A binder for this site must cover a mostly helical surface where acidic and basic side chains sit side by side, with only a few hydrophobic ones among them. A charge that suits one neighbor can repel the next. The target is an ABC transporter Uup C-terminal domain-containing protein from Rubrobacteraceae, and the binder is an antibody Fv. All structures and verdicts on binding here are computed, not measured.

Target: MEREGPEVRAGKERRMAMAEEIRKLELVRDRLRGVEEIAQTYPEGHDMRTRLDDLHLERVISAVEEELRDLWDRTLHPRGT

Starting design: VH: QVQLVQSGAEVKKPGASVKVSCKASGYTFTNRKMHWVRQAPGQGLEWIGKIKPYNGETHFNQKFEDRATLTVDRSTSTVYMELSSLRSEDTAVYYCAKDKYDNADYWGQGTTVTVSS VL: DIQMTQSPSSLSASVGDRVTITCRTSGNIHNYLAWYQQKPGKAPKLLIYNANKLQDAVPSRFSGSGSGTDYTLTISSLQPEDFATYYCQHNMGIPYTFGGGTKVEIK

Predicted complex (target, then binder):
Amino acid sequence: MEREGPEVRAGKERRMAMAEEIRKLELVRDRLRGVEEIAQTYPEGHDMRTRLDDLHLERVISAVEEELRDLWDRTLHPRGT
Amino acid sequence: QVQLVQSGAEVKKPGASVKVSCKASGYTFTNRKMHWVRQAPGQGLEWIGKIKPYNGETHFNQKFEDRATLTVDRSTSTVYMELSSLRSEDTAVYYCAKDKYDNADYWGQGTTVTVSS
Amino acid sequence: DIQMTQSPSSLSASVGDRVTITCRTSGNIHNYLAWYQQKPGKAPKLLIYNANKLQDAVPSRFSGSGSGTDYTLTISSLQPEDFATYYCQHNMGIPYTFGGGTKVEIK
Repeated sequence: MEREGPEVRAGKERRMAMAEEIRKLELVRDRLRGVEEIAQTYPEGHDMRTRLDDLHLERVISAVEEELRDLWDRTLHPRGT
Repeated sequence: QVQLVQSGAEVKKPGASVKVSCKASGYTFTNRKMHWVRQAPGQGLEWIGKIKPYNGETHFNQKFEDRATLTVDRSTSTVYMELSSLRSEDTAVYYCAKDKYDNADYWGQGTTVTVSS
Repeated sequence: DIQMTQSPSSLSASVGDRVTITCRTSGNIHNYLAWYQQKPGKAPKLLIYNANKLQDAVPSRFSGSGSGTDYTLTISSLQPEDFATYYCQHNMGIPYTFGGGTKVEIK
């Protein structure tokens, strides 16, 4: 137990790195959703609402969400099984 | 306000295909994914898949992946779901639903598809 | 695929009762969970997303809690319009599986 083999140690390091990557992306997603929620406080038809919609923030959020789904899928199906 | 209006009820024979439309209004169509969900009579909800309208990218429940097709017509803000090789088990109400953070926040009225000989 | 087990499958309650519905998952879904309400002949309605976040215009008597594999929807004081079927759904990975549903009926 105290002296792990190199394969067990490498596996732990990969899981920790993936967990950290997921945490970072979840923070990015949550901050972007927060920005979008503030932008949505402008009423429909407001000039600023139209300008903010043209930034396509929802597409950026969706891309981050899909990356998170891919990372979670890899934790469920490691090594492309 | 967000509104999703689906095409009317369909009656099909086994082995046929069905194509259901979903016209969106009240939001920027290309900024949000569209989900498809079905519900067999007296049964629960089953997720079919989703599409990104701005580029056509799709993801499916693997159960439907070889029979379901999702497409968009951006000029009419309409999503289409086609299901081929129909069986009696495909009898259900089919819903389109607007995405919010991979949840379904606004739903169409549903389209009943009946598959019978 | 992650399985979603809702309990109970049905319950009877009176107006004013506190109602608790449970969703258990076959693996950790890290709060990637939503709750939906469906009335007969109608499309589902989103109530809760991300396990505990209330959707816009949903009454505050609805709340979500839990983590890991155990999640709960609570209706603090049941109203006449709350008699419906409730579904949980995860969205951590494809497919986005729904629970089997919980029918809340008038006593």

Numbering is sequential along each chain. Binder residues are marked VH or VL, and unmarked residues are the target's. Each round alters the template, the best design so far.

Problem: What does VH T30S do in CDR-H1?

Solution: It is predicted to be harmless. Threonine hydrogen-bonds to R59 while serine only grazes it, so that bond appears dispensable. The template stays.

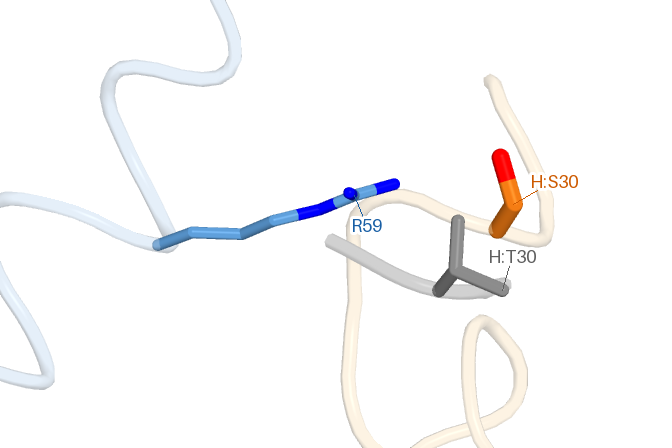
VH T30S beside R59, with the old side chain gray, the new one orange and target residues blue. These views use one predicted model apiece and draw its polar contacts as dashes; only those that persist from model to model count as bonds in the text.

Problem: How does VH Y101S + VL Y32H + VL N50E fare?

Solution: Predicted binding is about unchanged. VH S101 trades tyrosine's packing on R33 and I61 and its hydrogen bond to E36 for bonds to R33 and E65. VL H32 keeps only the packing on R69, while VL E50 forms a salt bridge with R33 but lies near acidic E65. Gains may offset losses, and the template stays.

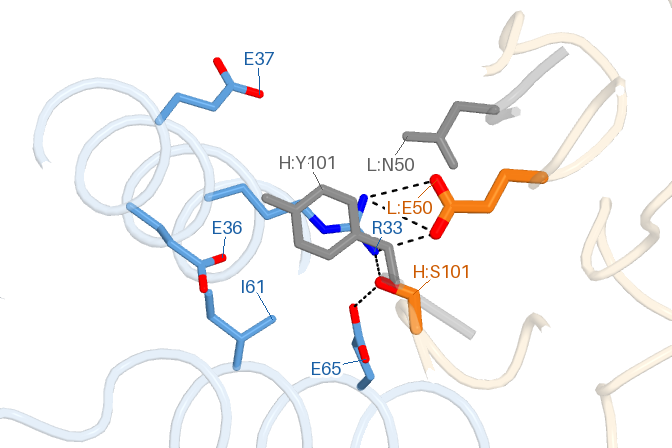
VH Y101S + VL N50E near R33, E36, I61 and E65.

Problem: What follows from VH Y54H + VH Y101A?

Solution: The pair is predicted to weaken binding greatly and is dropped. The tyrosines rested against R59 and against R33 and I61, respectively. No reliable bound structure emerges, so neither substitution can be singled out.

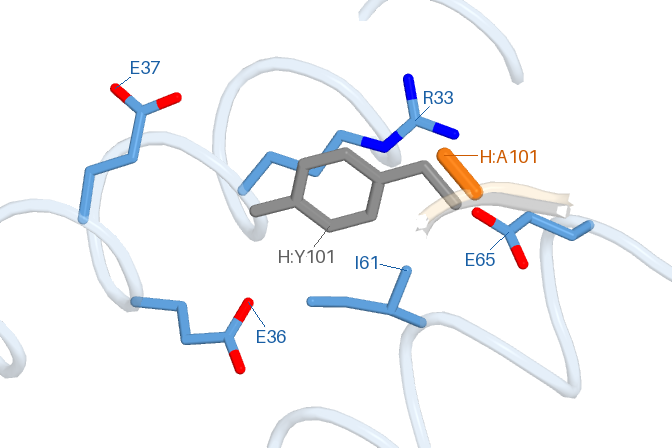
VH Y101A near R33, E36 and I61.

Problem: What happens with VL M92Q in CDR-L3?

Solution: Affinity is expected to fall, so methionine stays. It packs against W72 and L76, whereas glutamine just brushes R69 and W72. A polar amide probably suits this hydrophobic patch less well.

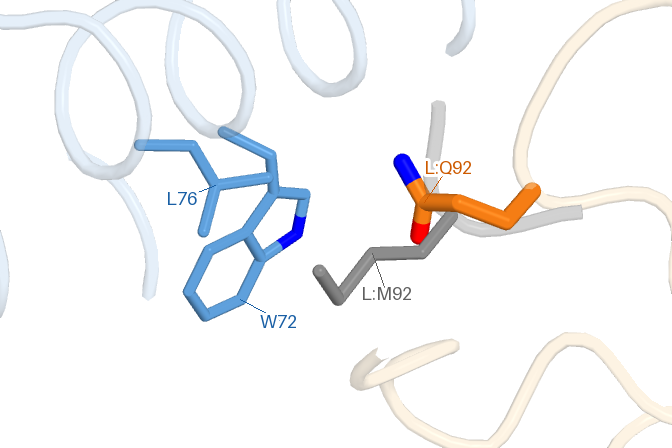
VL M92Q beside W72 and L76.

Problem: What about VH Y101V in CDR-H3?

Solution: It is predicted to be very harmful and is discarded. No dependable pose remains to inspect. Valine has neither tyrosine's reach nor its hydroxyl, and serine's earlier tolerance, albeit with companions, hints that polar contacts matter here.

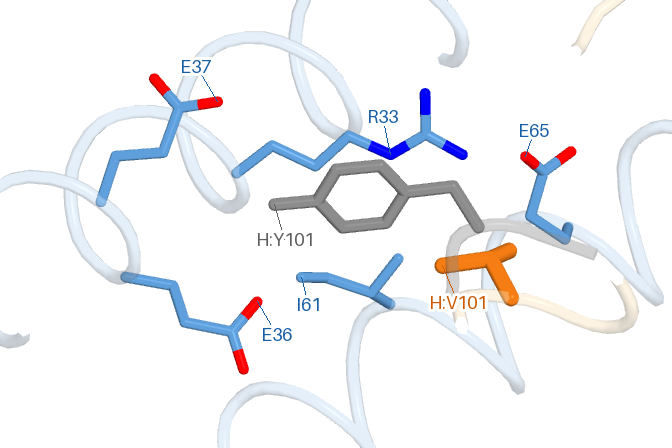
VH Y101V near R33, E36 and I61.

Problem: What does VH Y54W do in CDR-H2?

Solution: It is predicted to strengthen binding and enters the template. Tryptophan keeps the packing against R59 and extends it to S62, plausibly because its broader ring covers more of the helix.

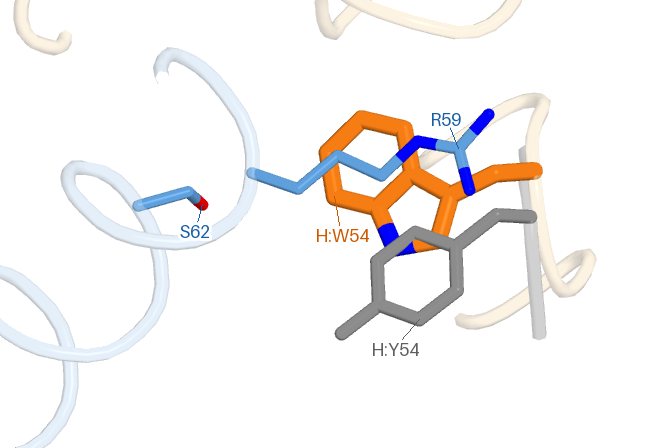
VH Y54W beside R59 and S62.

Problem: How does VH N31Y + VH W54Y compare?

Solution: It is expected to reduce affinity sharply and is rejected. VH Y31 lies against D53 and H56 but gives up asparagine's hydrogen bonds to H56, R59 and the D53 backbone. VH T30 also releases R59, and VH Y54 loses S62. The reversion undoes the previous gain, and the lost bonds likely add to the cost.

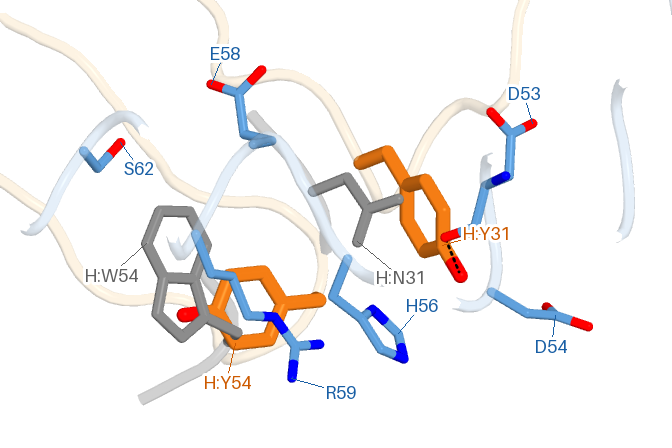
VH N31Y + VH W54Y near D53, H56, R59 and S62.

Problem: What comes of VH A104L + VL G93Y?

Solution: The pair is predicted to be helpful and joins the template. Glycine only skimmed R69, while tyrosine also lightly touches W72, D73 and L76. Neither residue at VH 104 makes steady target contact. VL Y32 gains contacts with E65 as VH K33 loses its bridge there. These modest shifts do not reveal which substitution helps.

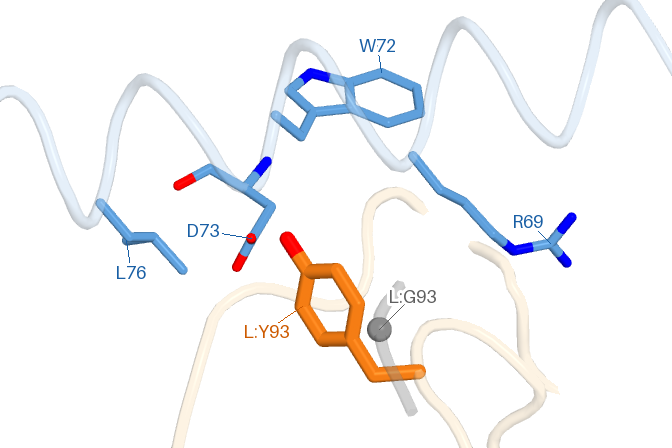
VL G93Y near R69, W72, D73 and L76.

Problem: What is the effect of VH D102S + VL Y49G?

Solution: Modelled binding holds about level, leaving the template as it is. Serine replaces a salt bridge to R69 with hydrogen bonds to E65 and R69, which may compensate. Glycine forfeits the framework tyrosine's bond to E37.

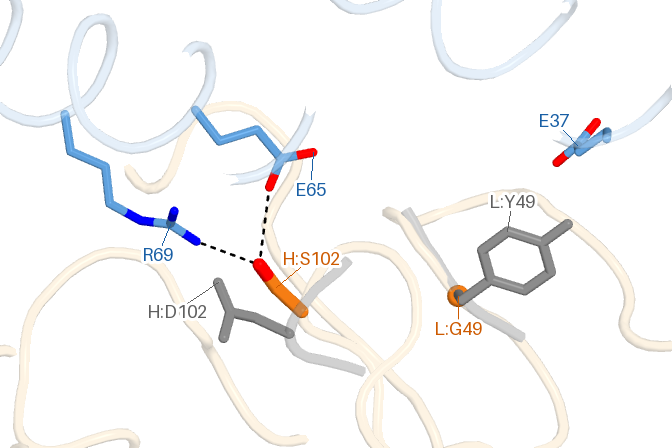
VH D102S + VL Y49G near E37, E65 and R69.

Problem: How does VH R32M + VL N91D turn out?

Solution: It is predicted to weaken binding and is set aside. Methionine still packs on E58 but cannot keep arginine's salt bridges to E36 and E58. VL D91 retains a backbone bond to R69 and adds a salt bridge, apparently too little in return.

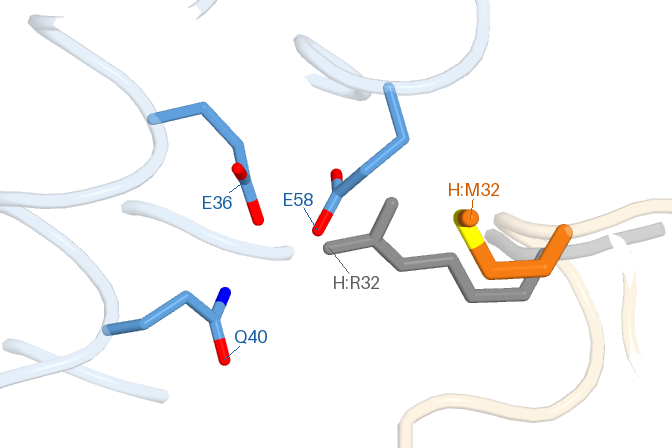
VH R32M near E36, Q40 and E58.

Problem: What about VH R32I + VL Y93R + VL Y96W?

Solution: Lower affinity is expected, so the template stands. VH R93 is not involved here: it is VL R93 that pairs with D73 and hydrogen-bonds to H77, replacing tyrosine's light contacts. VL W96 scarcely meets R69, like its predecessor. VH I32 loses the bridges to E36 and E58, a likely cost shared with the previous round.

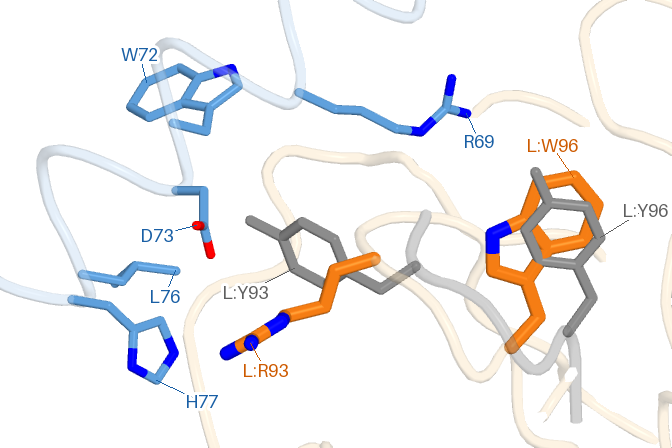
VL Y93R + VL Y96W near R69, W72, D73 and H77.

Problem: What does VH Y101R do?

Solution: It is predicted to be harmful and is not kept. Arginine gives up tyrosine's packing on R33 and E37 and forms salt bridges with E36, E58 and E65. However, it sits near positive R33, and VH R32 abandons E36 and E58 for D53. The two binder arginines may compete for the same carboxylates.

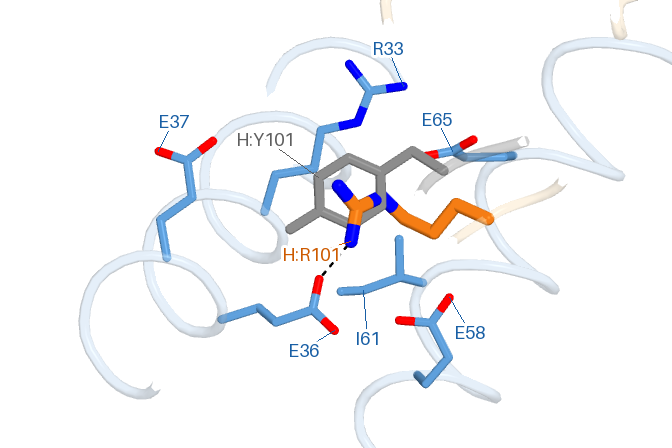
VH Y101R among R33, E36, E58 and E65.

Problem: How does VH T28Y + VH T30A + VL M92E fare?

Solution: Predicted binding drops steeply, and the template stays. VH Y28 shifts a hydrogen bond from D53 to D54, and VH A30 keeps the backbone bond to R59. VL E92 loses methionine's hold on R69 and W72, while VL Y32 slips off E65 and W72. As with glutamine, polarity at VL 92 is the likely culprit, though it is not isolated here.

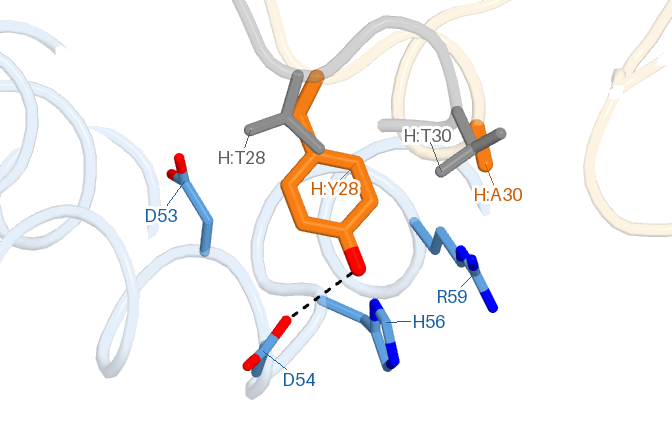
VH T28Y + VH T30A near D53, D54 and R59.

Problem: What follows from VH R32E + VL N50S?

Solution: The pair is expected to reduce affinity and is dropped. Glutamate replaces the bridges to E36 and E58 with a negative charge beside E58. That probably outweighs the hydrogen bond VL S50 gains to R33.

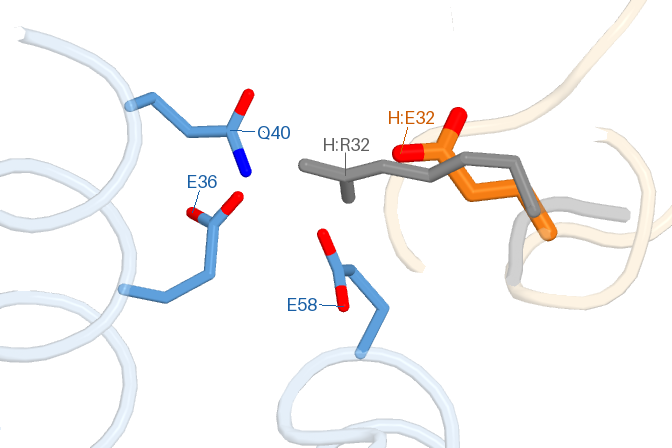
VH R32E near E36, Q40 and E58.

Problem: What happens with VH R32H + VH K100R + VH Y101R?

Solution: The combination is expected to enhance affinity and becomes the template. VH H32 packs on E58 without arginine's salt bridges. VH R100 reaches E36, where lysine had no steady contact. VH R101 bridges E36 and E58 and lies along I61, S62 and E65, with no close approach to R33. Since VH Y101R alone was unfavorable, its companions matter, perhaps by easing competition and letting CDR-H3 take over the acidic patch.

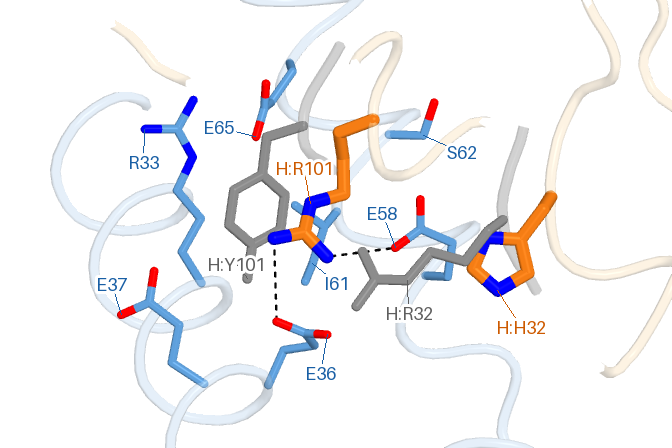
VH Y101R + VH R32H near E36, E58, I61 and E65.

Problem: How does VH N31D + VL Y93H compare?

Solution: It is predicted to weaken binding, so the template is retained. Aspartate bridges to R59 and still bonds to H56, but loses asparagine's bonds to D53, probably because it cannot donate them. Histidine keeps tyrosine's packing on D73 but misses L76. Either loss could matter.

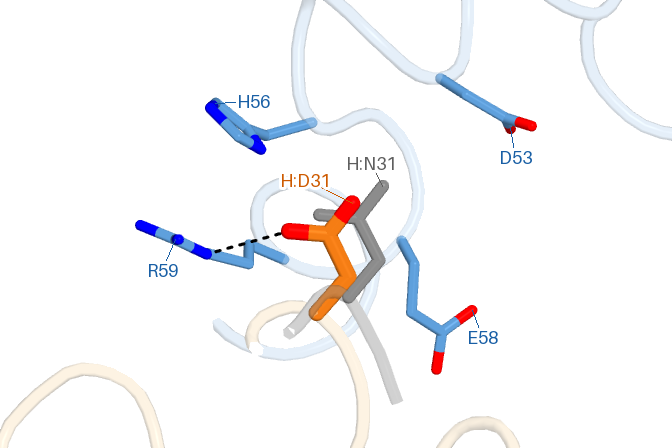
VH N31D near D53, H56, E58 and R59.

The best design overall comes from round 15 and carries VH R32H + VH Y54W + VH K100R + VH Y101R + VH A104L + VL G93Y. It is predicted to bind far better than the start, with a confidently modelled interface.

Final design: VH: QVQLVQSGAEVKKPGASVKVSCKASGYTFTNHKMHWVRQAPGQGLEWIGKIKPWNGETHFNQKFEDRATLTVDRSTSTVYMELSSLRSEDTAVYYCAKDRRDNLDYWGQGTTVTVSS VL: DIQMTQSPSSLSASVGDRVTITCRTSGNIHNYLAWYQQKPGKAPKLLIYNANKLQDAVPSRFSGSGSGTDYTLTISSLQPEDFATYYCQHNMYIPYTFGGGTKVEIK

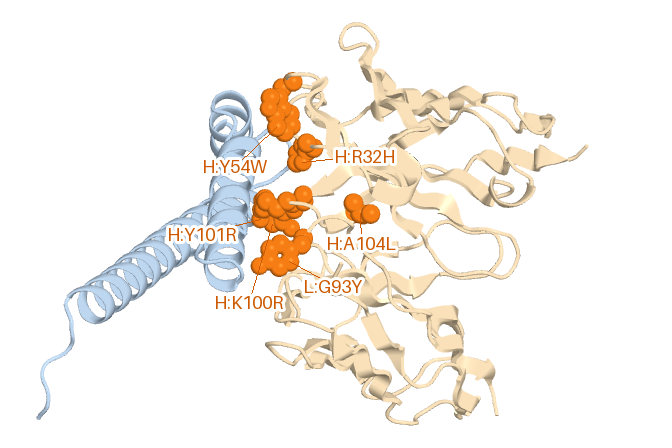
The final complex, with the target pale blue, the binder pale orange and side chains that differ from the start as orange spheres.

The predictions favor positive charge facing E36 and E58, best supplied by arginines at VH 100 and 101 together with histidine at VH 32. They favor asparagine at VH 31 for bonding to D53, H56 and R59, and a broad aromatic ring at VH 54 against R59. Further along the helix, VH D102 pairs with R69, although serine can be tolerated there. The patch from R69 through W72 to L76 suits methionine at VL 92, flanked by tyrosines at VL 32 and 93.

The predictions disfavor polar replacements at VL 92, small nonpolar residues at VH 101, and removing the charge at VH 32 without supplying another nearby. A new salt bridge is no guarantee of better predicted binding when it displaces existing contacts.